The target is an alpha/beta hydrolase from Lacticaseibacillus, and the chain shown may be only one domain of it.

Target, numbered sequentially along the chain: MAQQLNLYYDDIHQLALDLYAPRGAAKAGIIMIHGGGWFRGDKRKEADWAKRLNDRDFFVIAPNYRENTAGHWPAPLVDMDRLWTWIQKRDLPFNKRAIAAVGGSAGGNMAVEMAIKYGIPAVSSVAF

Starting nanobody, also numbered sequentially: EVQLVESGGGLVQAGGSLRLSCVASGIIDELLFMAWYRQPPGNERDWVATIFLEMTDYADSVKGRFTVSRDNAKNTLYLQMNSLEPEDTATYYCWDLVNVIWGQGTLVTVSS

Modelled complex:
């Protein structure tokens, strides 16, 4: 069980992501998209979800993206394109055909947009 | 090895309802993350609905009309489709994320 924090997928806008690997072989990858800036800072809720998903052998990718005054629509969609490209090019320890997006609030909206654009399944839920 | 078999498709008038089933068989670990997709004639496969753990979500075009559910005792995924529209005409596929496997599809035709 390992985590890698603050891997940059966009240097221009200083956008980073965190990786959370399960103990064993990963069954699939989950892009877990937060709903807002300082609400992403709820360490316990994020850690609880990452652990819950890792315990079910999911690999977790938790990105930041431009929000609020840092970027207006459609900047978050552009960030997701850069994230998607980063994921496709990087050697990650799961079958990249088995990947989905989840999130709550604005993060849930982003997850659904990724589902539409990349044909992956998504969940938008307040539980995140 | 998991296999998915969809059923319940058919011809229906606009405004009608259908319930699709997707039965999972073989060596089944857990059906943790399942989805429905559809492929309209001559078009690409589009996401429709997802069920993950206890959470569900839907594409905007089907929200309020379609409901995804799961019966773990029967290893079956369902899609209840109400208020059907001609634009819902498609082959419907279930997808199991963990096993990376599609079903064979079931055709739904919605006529005016």
């Amino acid at each position: 069980m390992a985590q890698q924090l603050n891997l940059y997928y966009d240097d221009i806008h200083q956008l980073a992501l965190d990786l959370y690997a399960p103990r064993g072989a990963a069954k699939a990858g989950i892009i877990m998209i937060h709903g807002g800036g300082w609400f992403r800072g709820d360490k316990r809720k994020e850690a609880d979800w990452a652990k819950r998903l890792n315990d079910r052998d999911f690999f977790v990718i938790a990105p930041n993206y431009r929000e609020n005054t840092a970027g207006h629509w459609p900047a978050p969609l552009v960030d997701m394109d850069r994230l998607w490209t980063w994921i496709q090019k990087r050697d990650l320890p799961f079958n990249k055909r088995a990947i989905a997006a989840v999130g709550g609030s604005a993060g849930g909206n982003m997850a659904v947009e990724m589902a539409i654009k990349y044909g992956i399944p998504a969940v938008s839920s307040v539980a995140f | 090895e998991v296999q998915l078999v969809e059923s319940g498709g058919g011809l229906v008038q606009a405004g009608g309802s259908l319930r699709l089933s997707c039965v999972a068989s073989g060596i089944i670990d857990e059906l943790l993350f399942m989805a429905w997709y559809r492929q309209p004639p001559g078009n690409e496969r589009d996401w429709v609905a997802t069920i993950f753990l206890e959470m569900t979500d839907y594409a905007d075009s089907v929200k309020g009309r379609f409901t995804v559910s799961r019966d773990n005792a029967k290893n079956t995924l369902y899609l209840q489709m109400n208020s059907l529209e001609p634009e819902d005409t498609a082959t419907y596929y279930c997808w199991d994320l963990v096993n990376v496997i599609w079903g064979q599809g079931t055709l739904v035709t919605v006529s005016s």

Every structure here was computed, and every shift in binding is a model's forecast, not a laboratory measurement.

The first mutant carried L32R and L53Y, and its predicted outcome was a large loss of affinity. L32, in CDR1, had rested against the target's R56 and F58, while L53, in CDR2, only grazed the target's W49 and R56. The model could not place either new side chain reliably, so the new contacts are unknown. One likely problem is charge: R32 would bring a positive group close to the target's own R56. The starting design remained the current lead.

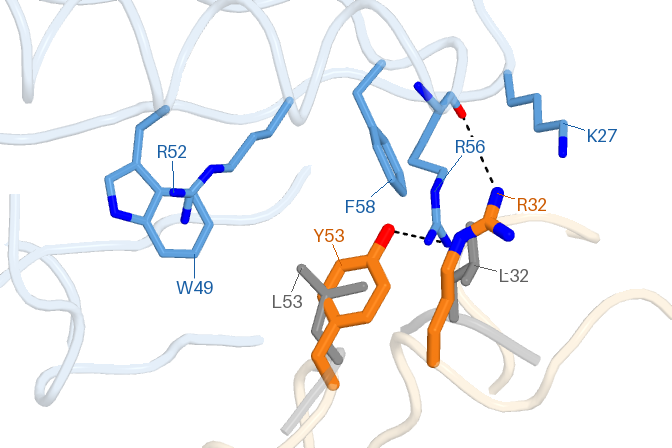
L32R and L53Y near the target's K27, W49, R52, R56 and F58, with the old side chains in gray, the new ones in orange and the target's residues in blue. These views use one predicted model apiece and draw its polar contacts as dashes; a bond that most other predictions lack is treated as absent in the text.

Next came F33L in CDR1 with L97Y in CDR3. Due to this pair, the interaction was predicted to be badly undermined. F33 had sat against I30, A100 and P121 of the target, and L97 against A28, A98 and I99. Neither replacement was placed with confidence. Tyrosine is bulkier than leucine and carries a polar hydroxyl, which may suit this small, mostly greasy pocket poorly, but the pair leaves F33L's own share open. Neither swap was kept.

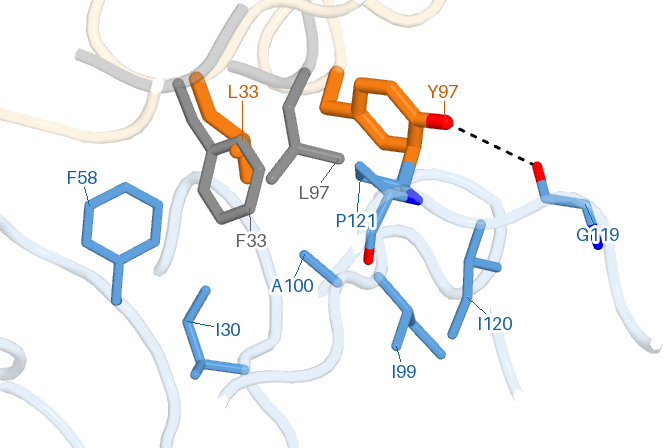
F33L and L97Y, with the target's I30, F58, I99, A100, G119, I120 and P121.

Two CDR2 swaps followed, F52N and D57P. Applied to this binder, they were predicted to yield a much looser binder of the target. F52 had filled a hydrophobic patch made by the target's L53, F58, V102 and V123. D57 had touched V123 and S124, and its side chain hydrogen-bonded to the backbone of S124. The mutant's own contacts could not be modelled reliably. Still, asparagine is polar where the patch is greasy, and proline's side chain cannot form a hydrogen bond, so both changes plausibly hurt. The lead stood.

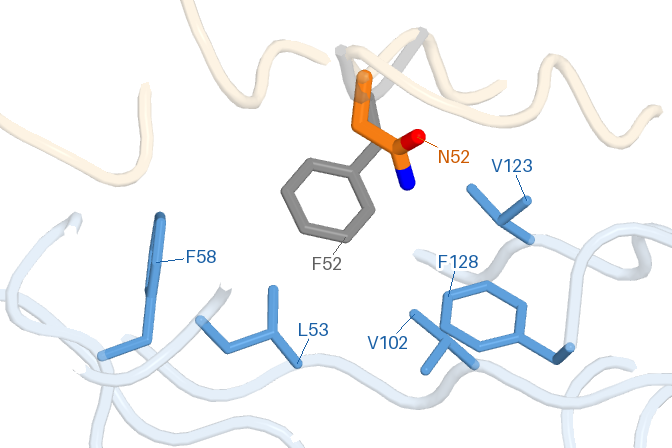
F52N laid onto the earlier design's pose, with the target's L53, F58, V102, V123 and F128.

F33L returned, this time with W95L in CDR3. With both swaps made, recognition of the target was predicted to improve greatly. L33 kept the contacts with A100 and P121 but gave up the one with I30, which F52 picked up. Position 95 went from grazing R97 and P121 to grazing P121 alone. Elsewhere, L32 reached K27 and A35 reached P121, while M55 lost W49 and S125. Perhaps two smaller side chains let the loops settle more closely, though the pair cannot be split. Both leucines were carried forward into a new lead.

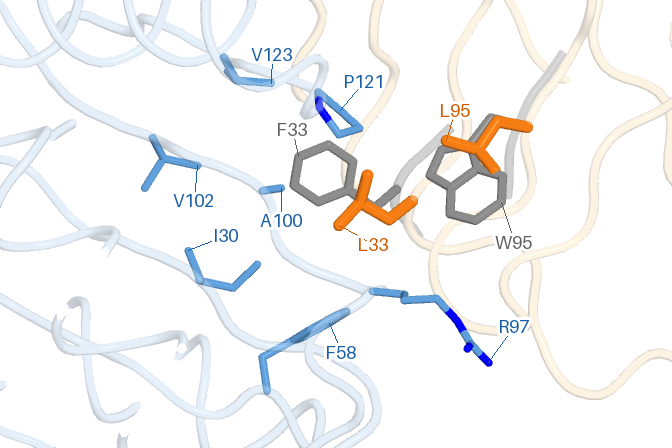
F33L and W95L, with the target's I30, F58, R97, A100, V102, P121 and V123.

The next mutant put tyrosine at two CDR2 positions, F52Y and D57Y. Compared with the current lead, it was predicted to bind far more loosely. F52 now lay against the target's I30, L53, F58 and V102, and D57 hydrogen-bonded to both the backbone and the side chain of S124. No dependable pose emerged for either tyrosine. Y52 would add a polar hydroxyl to a hydrophobic patch, and Y57 would put a large ring where a compact acid had been, so either could be at fault. Both were dropped.

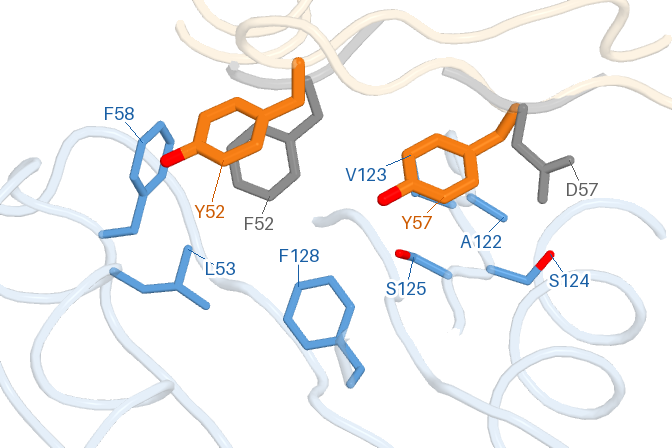
F52Y and D57Y laid onto the earlier design's pose, with the target's L53, F58, A122, V123, S124, S125 and F128.

L32G and L97F came next, in CDR1 and CDR3. Through these swaps the binder's affinity for the target was predicted to fall sharply. F97 held the same neighbors as L97 had: A98, I99, A100 and P121. G32, by contrast, had no steady contact, where L32 had met K27 and F58. Losing that side chain is the more visible cost, though F97 may have added strain that a contact list does not show. The lead was unchanged.

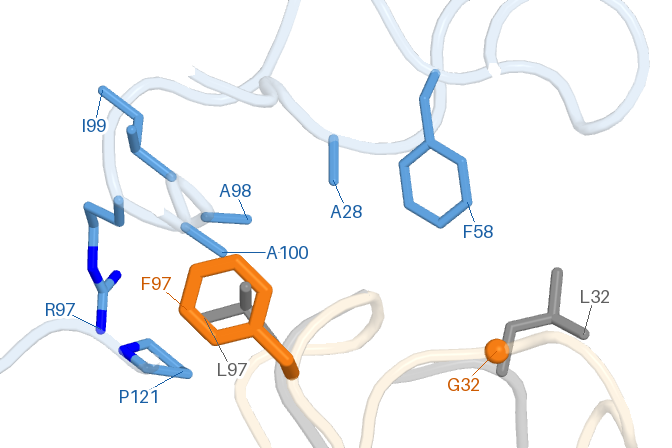
L32G and L97F, with the target's A28, F58, R97, A98, I99, A100 and P121.

One mutant reversed an earlier change, pairing L33F with D57A. The predicted outcome was a large loss of affinity. F33 actually touched more of the target than L33 did, adding I30 and F58 to A100 and P121. A57 kept only V123, losing S124 and both hydrogen bonds to it. Since alanine's side chain cannot form hydrogen bonds, that loss probably outweighed the extra aromatic contact. L33 and D57 stayed.

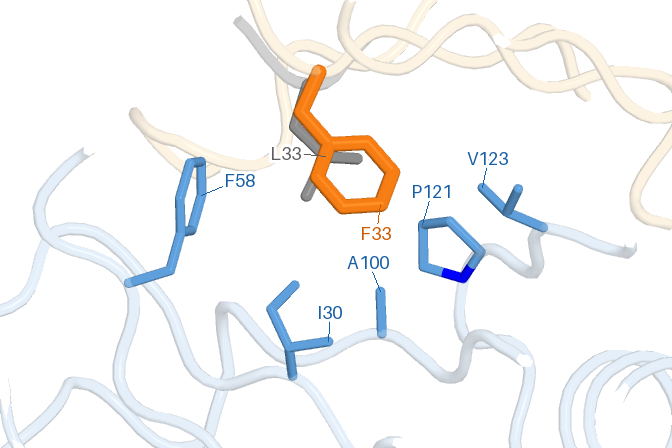
L33F, with the target's I30, F58, A100, P121 and V123.

L32R was tried again, now alongside F52W. Due to these swaps, the interaction was predicted to be severely undermined. L32 had lain against K27 and F58, and F52 against I30, L53, F58 and V102. The model settled on no reliable position for either newcomer. R32 would set a positive charge beside the target's positive K27, and tryptophan may simply be too large for the patch that phenylalanine filled. The lead held.

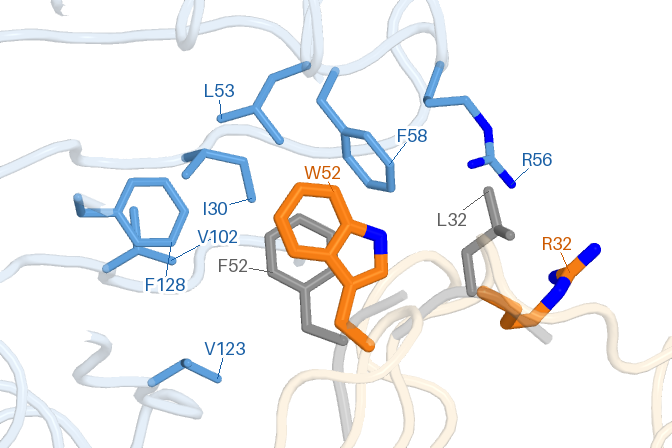
L32R and F52W laid onto the earlier design's pose, with the target's I30, L53, R56, F58, V102, V123 and F128.

T50N in CDR2 and L97I in CDR3 were tested together. Applied to the current lead, they were predicted to yield a far looser binder. T50 had touched P121 and V123 while its side chain hydrogen-bonded to the backbone of A122; L97 had nestled among A98, I99, A100 and P121. The new side chains had no trustworthy placement. Asparagine can hydrogen-bond too, but it is larger and more polar than threonine, while isoleucine differs from leucine only in shape. Neither was adopted.

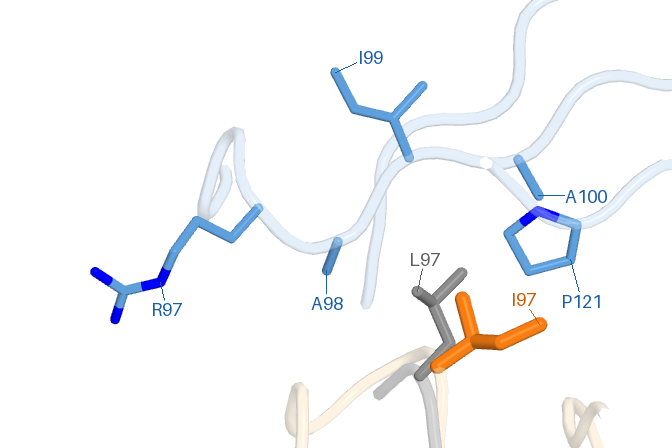
L97I laid onto the earlier design's pose, with the target's R97, A98, I99, A100 and P121.

The next pair was L32F and D57F. Should both be made, the model expected recognition of the target to deteriorate markedly. The lead's L32 met K27 and F58, and D57 held S124 through two hydrogen bonds while touching V123. Contacts for the phenylalanines could not be resolved. At position 57 the aromatic side chain is bulky and cannot replace those hydrogen bonds, a plausible reason for the drop. The lead kept L32 and D57.

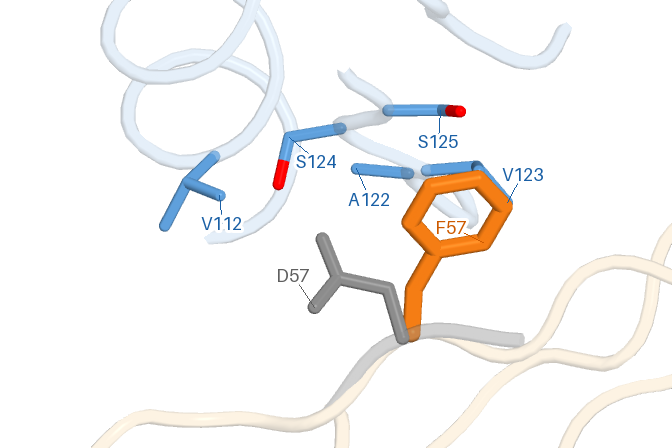
D57F laid onto the earlier design's pose, with the target's V112, A122, V123, S124 and S125.

F52K and D57S changed CDR2 again. Compared with the lead, this mutant was predicted to bind much more loosely. F52's neighbors were I30, L53, F58 and V102, and D57's were V123 and S124. No firm pose was available for the new residues. Serine can still hydrogen-bond, so the likelier culprit is lysine, whose charge is a poor match for a hydrophobic patch. Neither went forward.

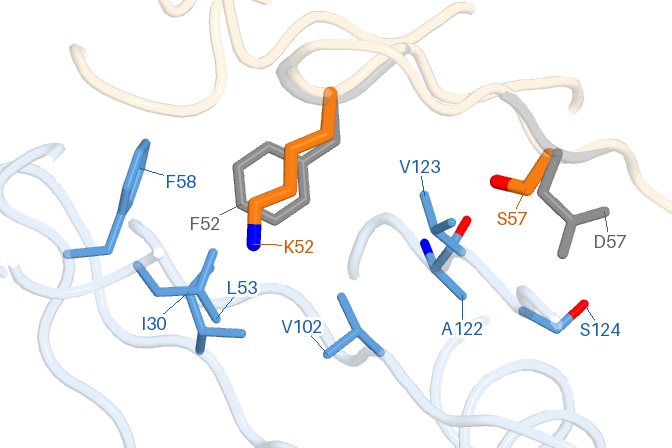
F52K and D57S laid onto the earlier design's pose, with the target's I30, L53, F58, V102, A122, V123 and S124.

D57T was then paired with L97F. Through these swaps, affinity for the target was predicted to drop steeply. T57 kept its hydrogen bond to the backbone of S124 and added A122 to its neighbors, but lost the bond to the side chain of S124. F97 held all of L97's contacts and gained A28. Elsewhere, L33 lost A100 and A35 lost P121, while F52 gained V123 and F128. These mixed contacts do not explain so large a fall. Both swaps were set aside.

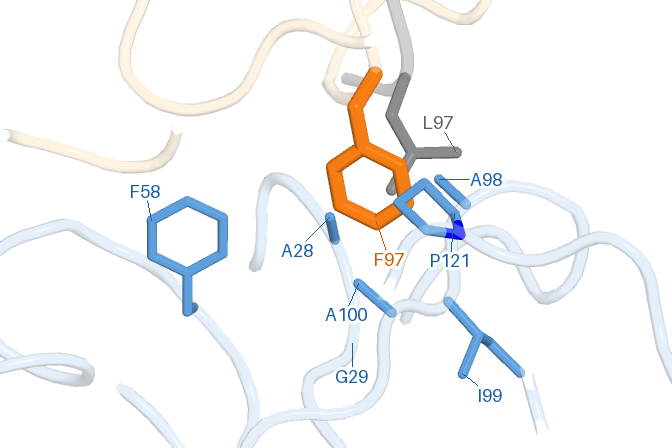
L97F, with the target's A28, G29, F58, A98, I99, A100 and P121.

Two aspartates were introduced into CDR2 with T50D and F52D. The predicted outcome was a large loss of affinity. T50 had met P121, V123 and the backbone of A122, and F52 had met I30, L53, F58 and V102. The mutant's contacts could not be determined with confidence. Two negative charges facing a largely hydrophobic surface would probably be costly. The lead was retained.

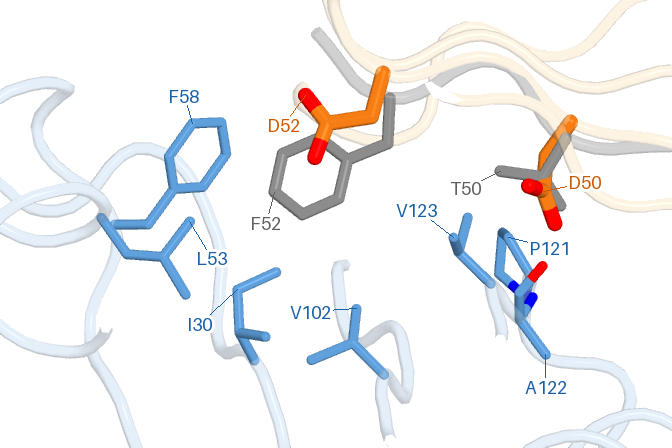
T50D and F52D laid onto the earlier design's pose, with the target's I30, L53, F58, V102, P121, A122 and V123.

E30V in CDR1 and L95S in CDR3 formed the next mutant. Due to them, the interaction was predicted to be strongly undermined. Yet in the lead E30 had no lasting contact with the target, and L95 only brushed P121. With no reliable pose for V30 or S95, the contacts offer no clear reason for the drop. E30 and L95 stayed.

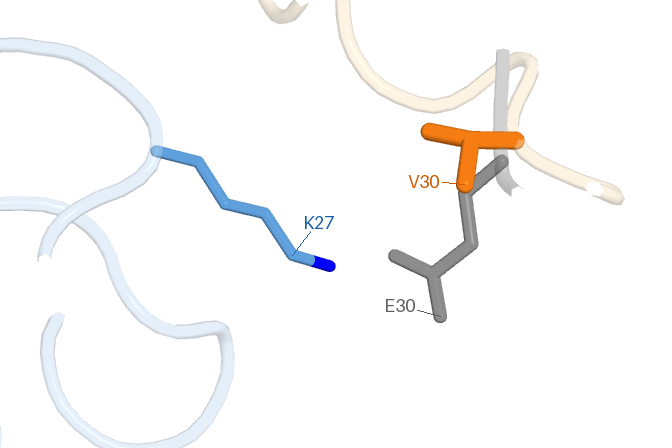
E30V, with the target's K27.

L53Q in CDR2 was combined with V100I in CDR3. Applied to the lead, the pair was predicted to give a far looser binder. The binder's L53 had only skimmed the target's own L53 and R56, whereas V100 rested on R97 and A98. Neither replacement was placed reliably. Glutamine is more polar and isoleucine slightly larger, but the known contacts do not show why the loss was so large. The lead was left alone.

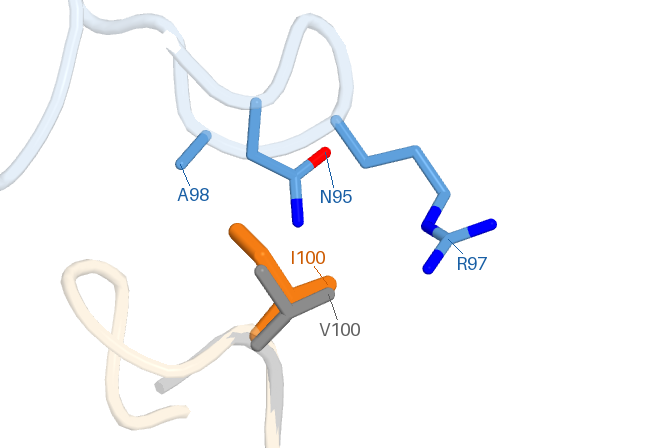
V100I laid onto the earlier design's pose, with the target's N95, R97 and A98.

D57T came back, now with V98L in CDR3. With both made, recognition of the target was predicted to improve. T57 touched A122 and V123 and kept the hydrogen bond to the backbone of S124, though not the one to its side chain. L98 kept V98's neighbors, K27 and F58. Around them, W47 gained V112 and F52 gained V123, while L33 lost A100. A plausible reading is that threonine retains the key hydrogen bond without a charge, but the gain belongs to the pair. Both swaps joined the lead.

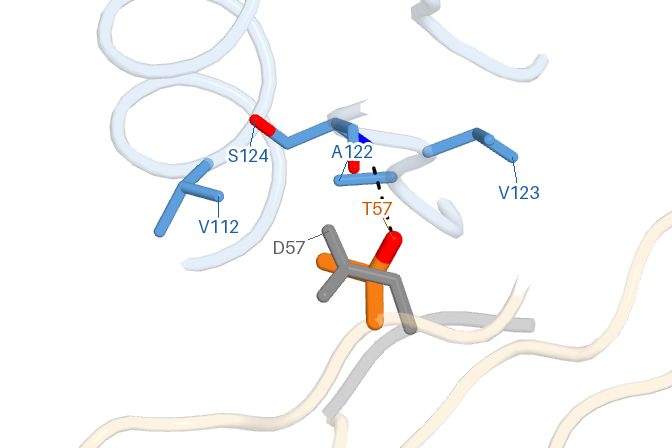
D57T, with the target's V112, A122, V123 and S124.

F52L in CDR2 and V100A in CDR3 followed. Compared with the current lead, this mutant was predicted to bind more tightly. L52 kept V123 but gave up the target's L53 and F128, and A100 still grazed N95 and A98 but no longer R97. In return, T50 regained V123 and L98 reached the target's D57. Both new side chains are smaller and still nonpolar, which may ease crowding, although the contacts alone do not account for the gain. Both swaps were kept.

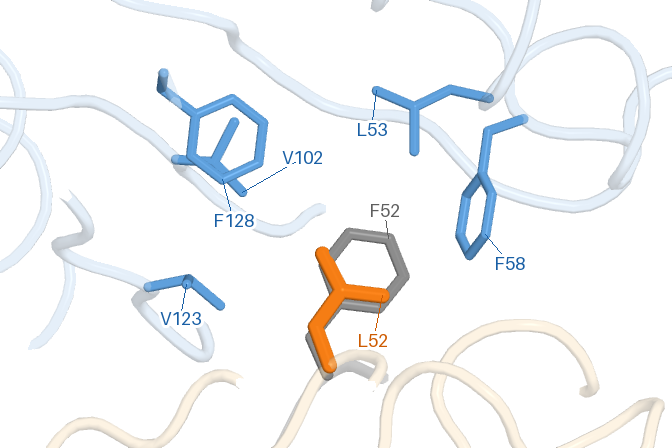
F52L, with the target's L53, F58, V102, V123 and F128.

That mutant was the overall best. It differs from the start by F33L, F52L, D57T, W95L, V98L and V100A, and is predicted to bind far more tightly.

Best design: EVQLVESGGGLVQAGGSLRLSCVASGIIDELLLMAWYRQPPGNERDWVATILLEMTTYADSVKGRFTVSRDNAKNTLYLQMNSLEPEDTATYYCLDLLNAIWGQGTLVTVSS

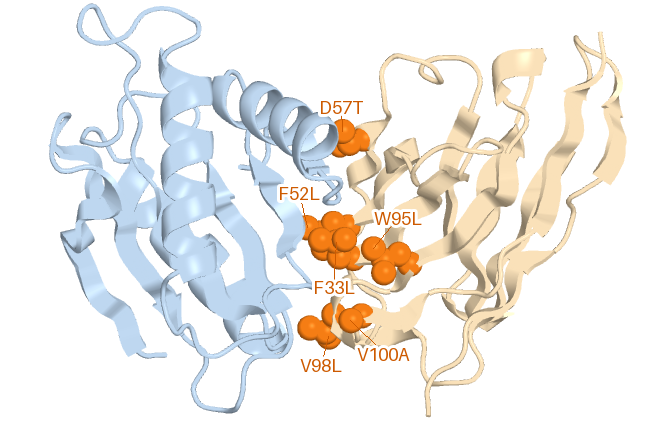
The whole final complex, with the target in pale blue, the binder in pale orange and the side chains that differ from the start as orange spheres.

What does this target want from a binder? The predictions favor a mostly hydrophobic face with a few well-placed hydrogen bonds. In CDR1, position 32 favors leucine: arginine, glycine and phenylalanine all appeared in losing mutants, and arginine would sit near the target's positive K27 and R56. Leucine at 33 belongs to the best design, but it also appeared in a losing one, so it is no guarantee.

In CDR2, position 52 favors a nonpolar side chain of moderate size. Phenylalanine served and leucine came with a gain, while polar, charged and larger aromatic replacements all came with losses. Positions 50 and 57 favor compact side chains that hydrogen-bond to the backbone of A122 and S124, respectively. Threonine fills both roles in the best design, though at 57 it succeeded only in one of two pairings.

In CDR3, leucine at 97 is the safest choice against A98, I99, A100 and P121, since tyrosine, phenylalanine and isoleucine each accompanied a loss. Leucine at 98 suits K27 and F58, and small nonpolar residues at 95 and 100 accompanied gains. The framework residues Y37 and W47, never altered, also contribute, touching G119 and the surface around P121. What to avoid is charge or excess bulk in the hydrophobic patches, and the loss of hydrogen bonding at 57. Because every mutant carried two swaps, each of these lessons about a single position remains tentative.